# Shaping an antibody against a bacterial TUDOR domain

Our target is a hypervirulence-associated TUDOR domain-containing protein from Actinomycetes, possibly just one domain of it.

Here is the target: MTKKDDDIAKGDEVSWRSHGQEVPGKVTKKITDRTEAAGRTVDASKDDPQYEVESDRSGRSAVHKPGALHKKGDRS

And here is our starting antibody Fv: VH: EVQLVQSGAEVKEPGSSVKVSCKASGGSISSMQISWVRQAPGQGLEWMGVIRHKFGIINYAQKFQGRVTITADESTTTVYMELSSLRSDDTALYYCARLVQAPIGPGHSALYLDPWGQGTLVTVSS VL: AIRMTQSPSSLSASVGDRVTITCRASQSIGSDLNWYQQKPGKAPKVLIYGASTLQSGVPSRFSGSGSGTDFTLTISRLQPEDFATYYCQQTDRYPMSFGGGTKVEIK

Co-folded model of the target and the binder:
């Protein structure tokens, strides 16, 4: 259960909330430093990583913390 | 500044295929999403599909599924659209365009097409 | 696929008129709607994106409004260079469909 959030990797199928809807997509990058992504400054670190995702619905990019991502197929 | 330059006009026989090129300058194809849109004479715009080559992500409109293939060549910074089994109602001006993401407020972004290529006229003889 | 219904299909107007064009989506698209202008022999160019954000270099007489399913493009004082065909496009989801277009003609 706790390893679910720690297991997020590039290429994972995930979903997240955007404007009240669950959006499916894929993880495209793990961000571990202060950088520009998805049109904004992202203040991440190795201890507090964030993930760039791309929507399957529209191709839109976003950046989320691991707790905001639901990994597809996370079972035992 | 990104510019998209397309191949020249083509006249094709029914049942053949056409492959239109779209060369990008001012950026890498792998960093772009390139869409294809067509316009029959005197008609509106029709979205055909999109590619993001770096991630192997391609999406086609269902109407063209099975007849359209979008590919990219990173070494020449060129995207291609191939349409097979041509028929007379495929006569159209074919555009490539870059899909751009821009912020439009807190936590939201917009997607839009900018720039567009100049268009490639494909005429399928009847 | 989301169907975009644009109206009117054409209109005649005089220089200085206020012109209103509408676009309706078959289901909610939030604010994910763009407006393009196309002149004869030219590629379309974006005027407005995200329903109401004006592209850089586009005159302020153009404005967009709406969300959900109903959207409006307004030209507050029509100029000679505004005689063109206008298209809406949704980008909420693939396929990123266009409206049928509105041809704005000189009266």
């Amino acid at each position: 259960m706790t390893k679910k959030d720690d297991d997020i990797a590039k290429g994972d199928e995930v979903s997240w909330r955007s404007h009240g809807q669950e959006v499916p997509g894929k993880v495209t990058k793990k961000i571990t430093d202060r950088t520009e992504a998805a049109g904004r400054t992202v203040d991440a670190s190795k201890d507090d990583p964030q993930y760039e995702v791309e929507s399957d619905r529209s191709g839109r990019s976003a950046v989320h913390k691991p707790g905001a991502l639901h990994k597809k197929g996370d079972r035992s | 500044e990104v510019q998209l330059v397309q191949s020249g006009a083509e006249v094709k026989e029914p049942g053949s295929s056409v492959k239109v090129s779209c060369k990008a300058s001012g950026g890498s194809i792998s960093s772009m999403q390139i869409s294809w849109v067509r316009q029959a004479p005197g008609q509106g715009l029709e979205w055909m599909g999109v590619i993001r080559h770096k991630f192997g992500i391609i999406n086609y409109a269902q109407k063209f599924q099975g007849r359209v293939t979008i590919t990219a060549d990173e070494s020449t910074t060129t995207v291609y659209m191939e349409l097979s089994s041509l028929r007379s109602d495929d006569t159209a001006l074919y555009y490539c365009a870059r899909l751009v993401q821009a912020p439009i407020g807190p936590g939201h972004s917009a997607l839009y097409l900018d720039p567009w290529g100049q268009g490639t006229l494909v005429t399928v003889s009847s | 696929a989301i169907r975009m219904t644009q109206s009117p299909s054409s209109l005649s107007a005089s220089v200085g008129d206020r012109v209103t064009i509408t676009c309706r989506a078959s289901q909610s698209i939030g604010s994910d709607l763009n407006w393009y202008q196309q002149k004869p022999g030219k590629a379309p160019k974006v005027l407005i994106y995200g329903a109401s954000t004006l592209q850089s270099g586009v005159p302020s007489r153009f404005s967009g409004s709406g969300s959900g399913t109903d959207f409006t493009l307004t030209i507050s004082r029509l100029q000679p260079e505004d005689f063109a065909t206008y298209y809406c496009q949704q980008t909420d989801r693939y396929p990123m469909s266009f409206g049928g277009g509105t041809k704005v003609e000189i009266k």

The site centers on target residues Glu54 to Ser61, a loop and its flanking strands. Each chain is numbered sequentially; antibody residues are marked VH or VL, and unmarked residues are the target's. Nothing here is measured: structures and binding effects are all computational predictions. Each round mutates the best design so far, which we call the template.

## Round 1: VH P103L

VH Pro103, in CDR-H3, only grazes Gly39. From what the model says, P103L likely has no effect on binding, so the template stays. Leucine also just grazes Gly39, suggesting a peripheral position, and a new hydrogen bond from the VH Gly107 backbone to His19 brings no evident benefit.

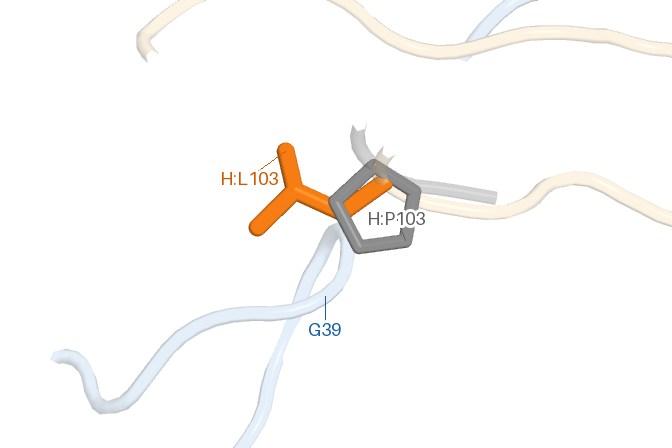
VH P103L beside Gly39, with the old side chain gray, the new one orange and target residues blue. The close-ups each come from a single predicted structure, whose polar contacts are dashed; the text follows the consensus of the predictions, so the two can differ.

## Round 2: VH L111W, VL Y94Q

In CDR-H3, VH Leu111 packs against Ser58 and Arg60. In CDR-L3, VL Tyr94 lies along Arg57, Ser58 and Gly59, hydrogen-bonding to their backbone. So here's the deal with this variant: it is predicted to bind far worse. No reliable pose emerges. Tryptophan may crowd the loop, or glutamine may cover too little of it.

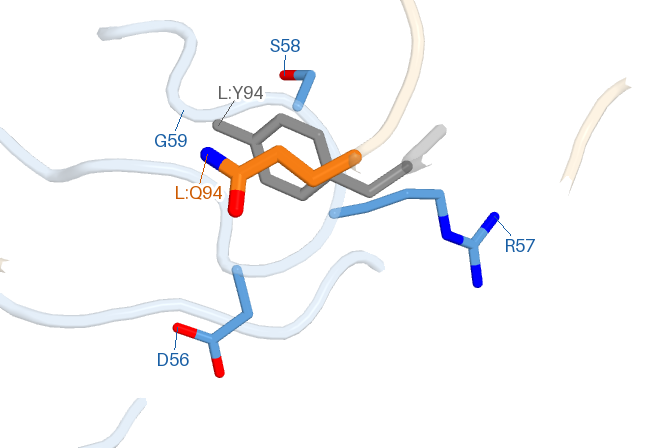
VL Y94Q with Asp56, Arg57, Ser58 and Gly59.

## Round 3: VL R93D

VL Arg93 rests against Arg57, positive charge beside positive charge. The predicted outcome of R93D is a loss of binding. Aspartate hardly reaches Arg57 or Ser58, and the VL Asp92 backbone loses its hydrogen bond to Arg57. Arginine's long chain apparently offers packing that outweighs the repulsion.

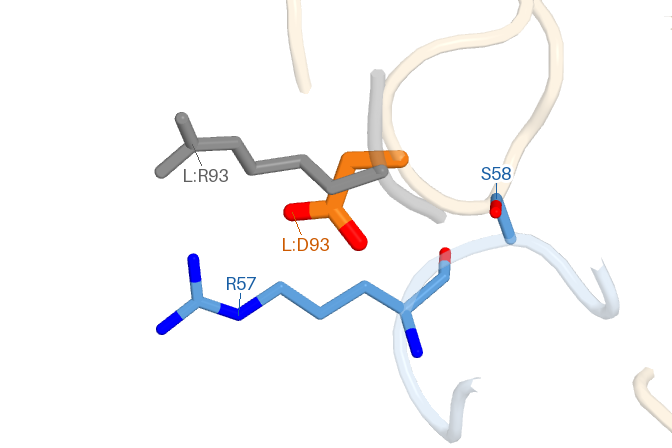
VL R93D with Arg57 and Ser58.

## Round 4: VH P103D, VL D92F

VH Pro103 skims Gly39, while VL Asp92 holds Arg57 through a salt bridge and a backbone hydrogen bond. The model says this pair likely diminishes binding. Phenylalanine keeps the backbone bond but trades the salt bridge for packing, and the new aspartate still skims Gly39. Arg60 gains a hydrogen bond from VH Ser109 and loses one from VL Thr91. The missing bridge may matter, though either mutation could be responsible.

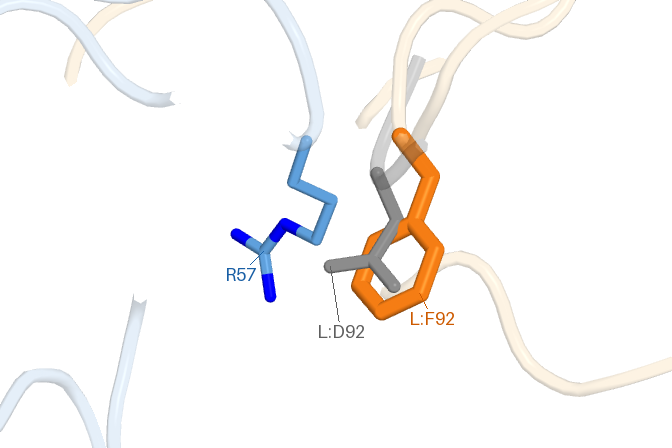
VL D92F beside Arg57.

## Round 5: VH G107L, VL D92S

VH Gly107 brushes His19, and VL Asp92 pairs with Arg57. Here's the deal with this variant: we expect it to bind worse. Leucine adds little at His19, and serine keeps neither bond to Arg57. Losing those bonds could explain it, as could stiffening CDR-H3 by removing a glycine.

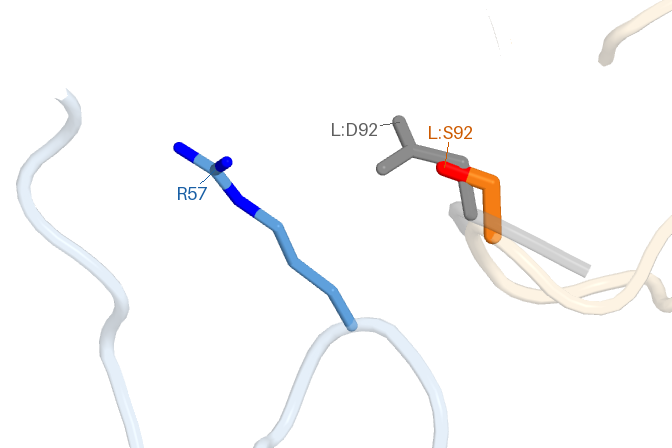
VL D92S beside Arg57.

## Round 6: VH S109T, VL M96Q

VH Ser109 hydrogen-bonds to Arg60 through its backbone, and VL Met96 packs against Ser58. The computed outcome is a gain in binding, and this becomes our template. Threonine keeps the Arg60 bond, while glutamine scarcely meets Ser58. Hydrogen bonds disappear from VH His108 to His19, VL Thr91 to Arg60 and VL Asp92 to Arg57, and VH Lys54 approaches the like-charged Lys10. These contacts don't explain the gain.

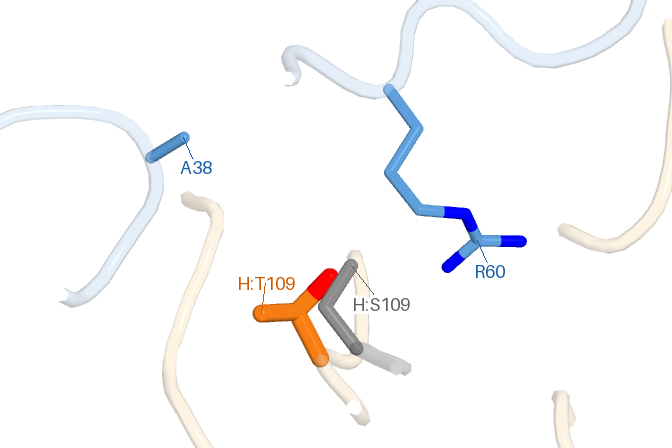
VH S109T with Ala38 and Arg60.

## Round 7: VH Q33R

VH Gln33, in CDR-H1, hydrogen-bonds to the Gly59 backbone. From what the model says, Q33R likely enhances binding, so we carry it forward. Arginine preserves that bond, adds a salt bridge with Glu54 and hydrogen-bonds to Ser61. Its reach and positive charge seem well matched to this acidic spot.

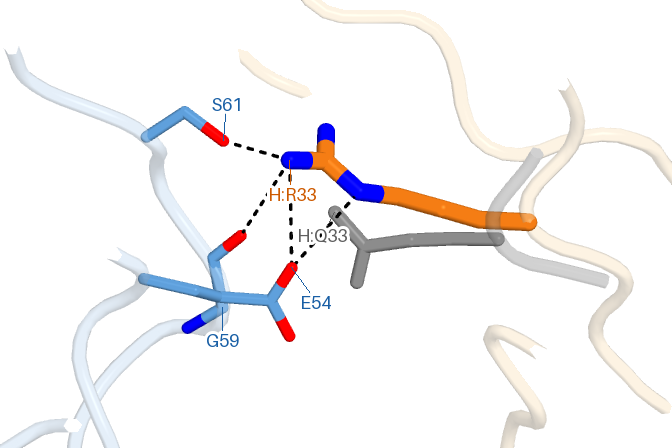
VH Q33R with Glu54, Gly59 and Ser61.

## Round 8: VH P103L, VH H108W, VL T91L, VL Y94E

VH Pro103 grazes Gly39, VH His108 grazes His19, and VL Thr91 brushes Ser58 and Arg60. VL Tyr94 covers Arg57 through Gly59. So here's the deal: predicted binding is much worse. Tryptophan packs against His19 and both leucines stay marginal. Glutamate keeps the backbone bond to Arg57 but packs only against Ser58, and VH Thr109 loses its Arg60 bond. The missing aromatic ring is a plausible culprit, though not an isolated one.

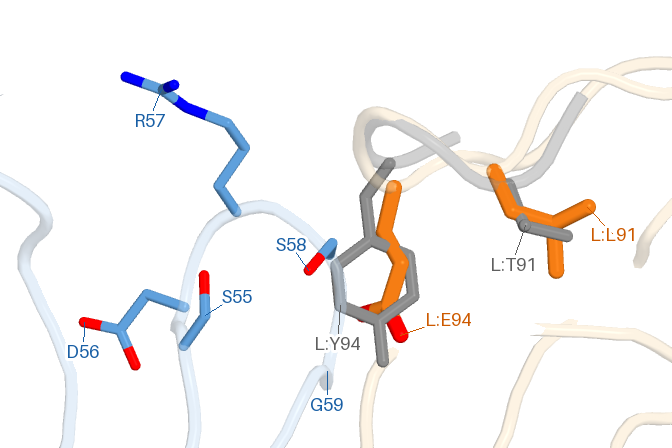
VL Y94E and VL T91L with Ser55 through Gly59.

## Round 9: VH K54A, VH G56N, VH Q101E, VL D92F

In CDR-H2, VH Lys54 grazes Lys10 and VH Gly56 has no lasting contact. VH Gln101 packs against Arg60 and Ser61, bonding to the Ser61 backbone. VL Asp92 now only brushes Arg57, Ser58 and Arg60. The predicted outcome is a gain in binding, and all four mutations enter the template.

Glutamate keeps glutamine's contacts and adds a hydrogen bond to Ser61. Alanine removes a positive charge near Lys10, asparagine grazes Lys26, and the VH Phe55 and VH Gly107 backbones bond to Lys26 and Gly39, respectively. VH Arg33 gains packing against Glu54 but loses its Ser61 bond. Unlike in round 4, D92F has no salt bridge to sacrifice, which may make it tolerable. We can't credit any one mutation.

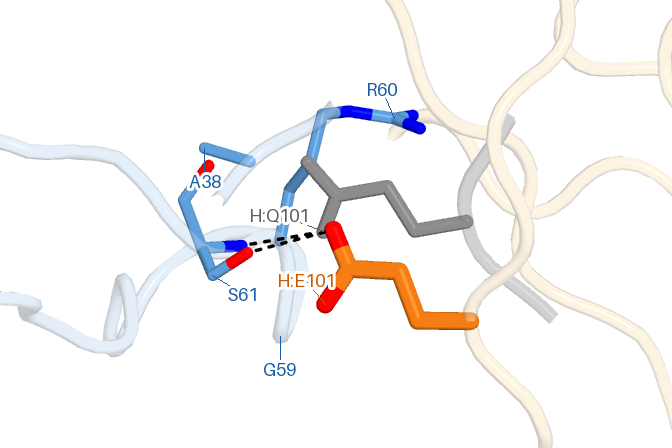
VH Q101E with Ala38, Gly59, Arg60 and Ser61.

## Round 10: VH E101T

VH Glu101 lies against Arg60 and Ser61, hydrogen-bonding to the serine. According to the model, E101T likely diminishes binding. Threonine makes no lasting contact, and VH Arg33 stops packing against Glu54. The new side chain is probably too short to span the gap.

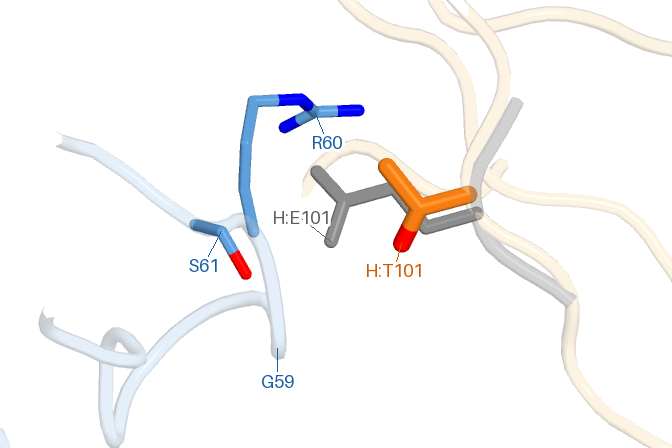
VH E101T with Gly59, Arg60 and Ser61.

## Round 11: VH F55Y, VH G107A, VH L111K, VL Y94V

VH Phe55 packs against Lys10 and Thr28, and VH Gly107 bonds to Gly39, backbone to backbone. VH Leu111 meets Gly59 and Arg60, while VL Tyr94 spans Asp56 through Gly59. Here's the deal with this variant: it is expected to bind far worse. With no dependable pose, we can only guess why: lysine may repel Arg60, and valine lacks tyrosine's broad face.

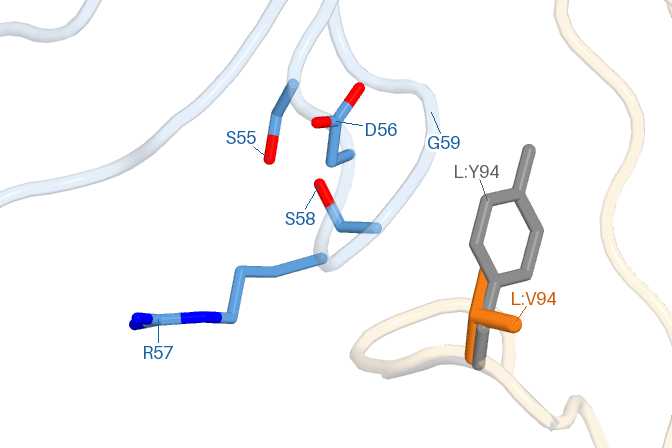
VL Y94V, laid onto the template's pose, with Ser55 through Gly59.

## Round 12: VH L111E, VL T91S

VH Leu111 presses against Gly59 and Arg60, and VL Thr91 skims Ser58 and Arg60. The computed outcome is a large loss of binding. Both replacements make only glancing contact, and VH Arg33 loses its salt bridge with Glu54. Although glutamate could in principle pair with Arg60, this spot seems to prefer nonpolar packing; the serine may also contribute.

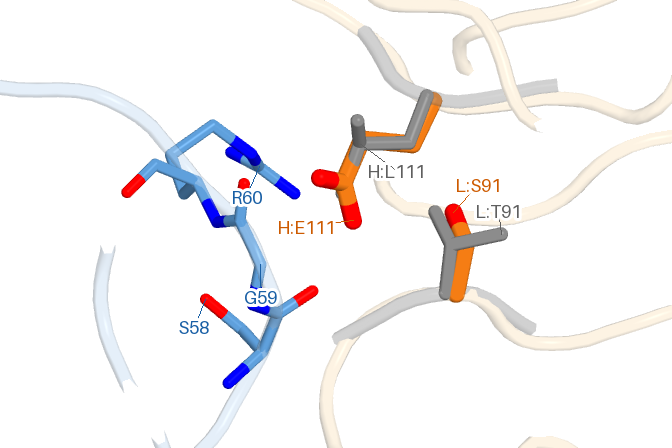
VH L111E and VL T91S with Ser58, Gly59 and Arg60.

## Round 13: VH E101S, VH H108Q

VH Glu101 engages Arg60 and Ser61, while VH His108 brushes Ala38 and Gly39. From what the model says, these mutations likely weaken binding. Serine has no steady contact, glutamine stays peripheral, and packing fades between VH Ile57 and Glu54 and between VH Leu111 and Arg60. As in round 10, reach looks like the problem.

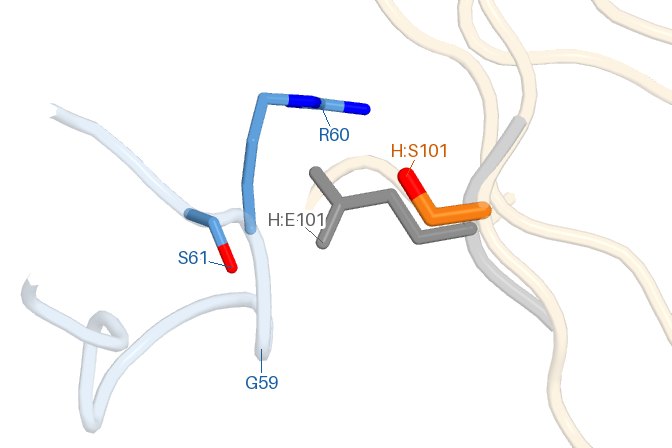
VH E101S with Gly59, Arg60 and Ser61.

## Round 14: VH R33M, VH P106I, VL D32E, VL F92W

VH Arg33 bonds to Glu54 and Gly59, and VH Pro106 grazes Gly39. VL Asp32, in CDR-L1, forms a salt bridge with Arg60, which VL Phe92 only brushes. So here's the deal: this variant is predicted to bind worse. Glutamate keeps the Arg60 bridge, the tryptophan backbone bonds to Arg60, and isoleucine stays marginal. Methionine packs against Glu54 but forms neither of arginine's bonds, the likeliest cost given round 7.

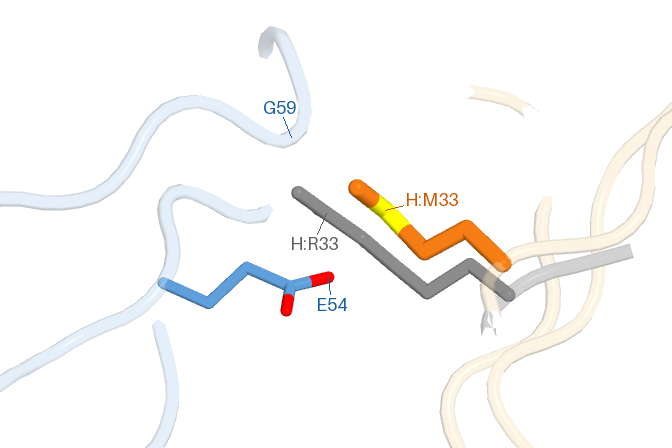
VH R33M with Glu54 and Gly59.

## Round 15: VH F55Q, VL Y94Q

VH Phe55 rests on Lys10 and Thr28, with a backbone bond to Lys26, and VL Tyr94 covers Asp56 through Gly59. The predicted outcome is a loss of binding. VH Gln55 keeps the packing but not the Lys26 bond. VL Gln94 bonds to the Asp56 and Arg57 backbones yet packs only against Ser58, so hydrogen bonds may not compensate for the ring. The milder drop hints that VH L111W contributed in round 2, although the templates differ.

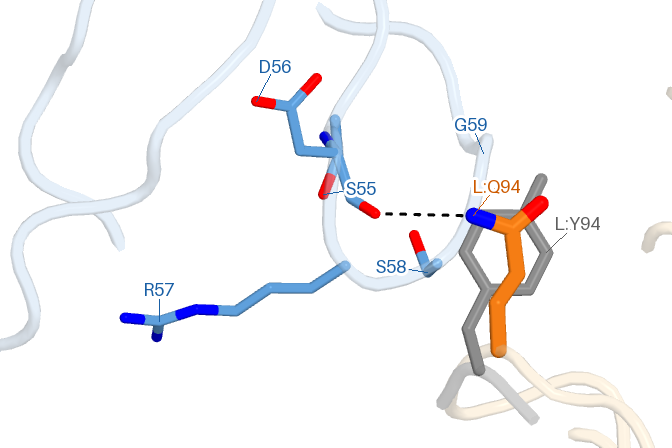
VL Y94Q with Ser55 through Gly59.

## Round 16: VL Y94G

VL Tyr94 packs along Asp56 through Gly59 and bonds to Arg57, backbone to backbone. The model says Y94G likely diminishes binding severely. That backbone bond survives, but the packing vanishes, along with the VH Thr109 bond to Arg60. With a single mutation, we can infer that tyrosine itself matters, probably by covering and steadying the loop.

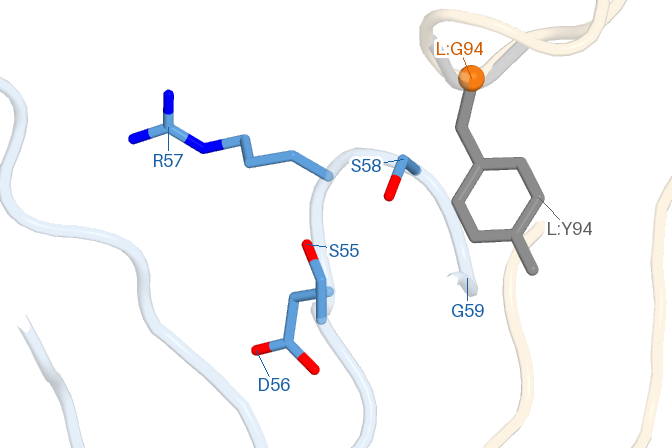
VL Y94G with Ser55 through Gly59.

## What this target wants

The best design comes from round 9, with a confidently modelled interface and far better predicted binding than the start. It carries VH Q33R, K54A, G56N, Q101E and S109T, plus VL D92F and M96Q.

Here is its sequence: VH: EVQLVQSGAEVKEPGSSVKVSCKASGGSISSMRISWVRQAPGQGLEWMGVIRHAFNIINYAQKFQGRVTITADESTTTVYMELSSLRSDDTALYYCARLVEAPIGPGHTALYLDPWGQGTLVTVSS VL: AIRMTQSPSSLSASVGDRVTITCRASQSIGSDLNWYQQKPGKAPKVLIYGASTLQSGVPSRFSGSGSGTDFTLTISRLQPEDFATYYCQQTFRYPQSFGGGTKVEIK

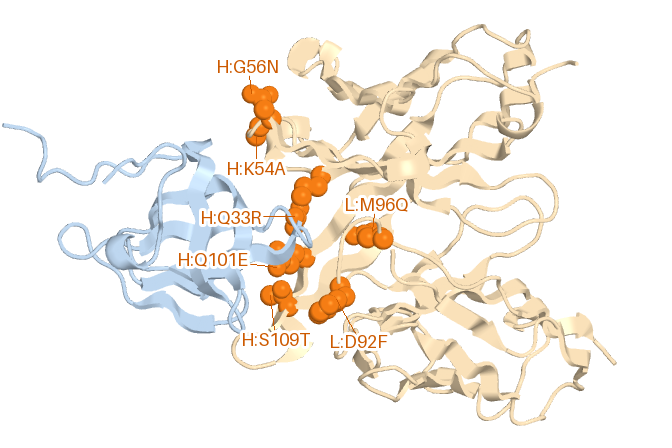
The final complex, with the target pale blue, the antibody pale orange and side chains that differ from the start as orange spheres.

The predictions favor enclosing Glu54 through Ser61. They favor tyrosine's broad ring at VL 94 over the loop, arginine at VH 33 joining VH Arg52 at Glu54, and a long hydrogen-bonding side chain such as glutamate at VH 101 for Ser61. Around Arg60, they favor an acid at VL 32 and a medium-sized nonpolar residue at VH 111, though neither position is tested alone. VH Phe55 adds packing against Lys10 and Thr28.

They argue against removing the ring at VL 94, shortening VH 101, or putting charge or extra bulk at VH 111. And they discourage swapping VL Arg93 for aspartate on charge alone: opposite charges appear to help only when the side chains actually meet.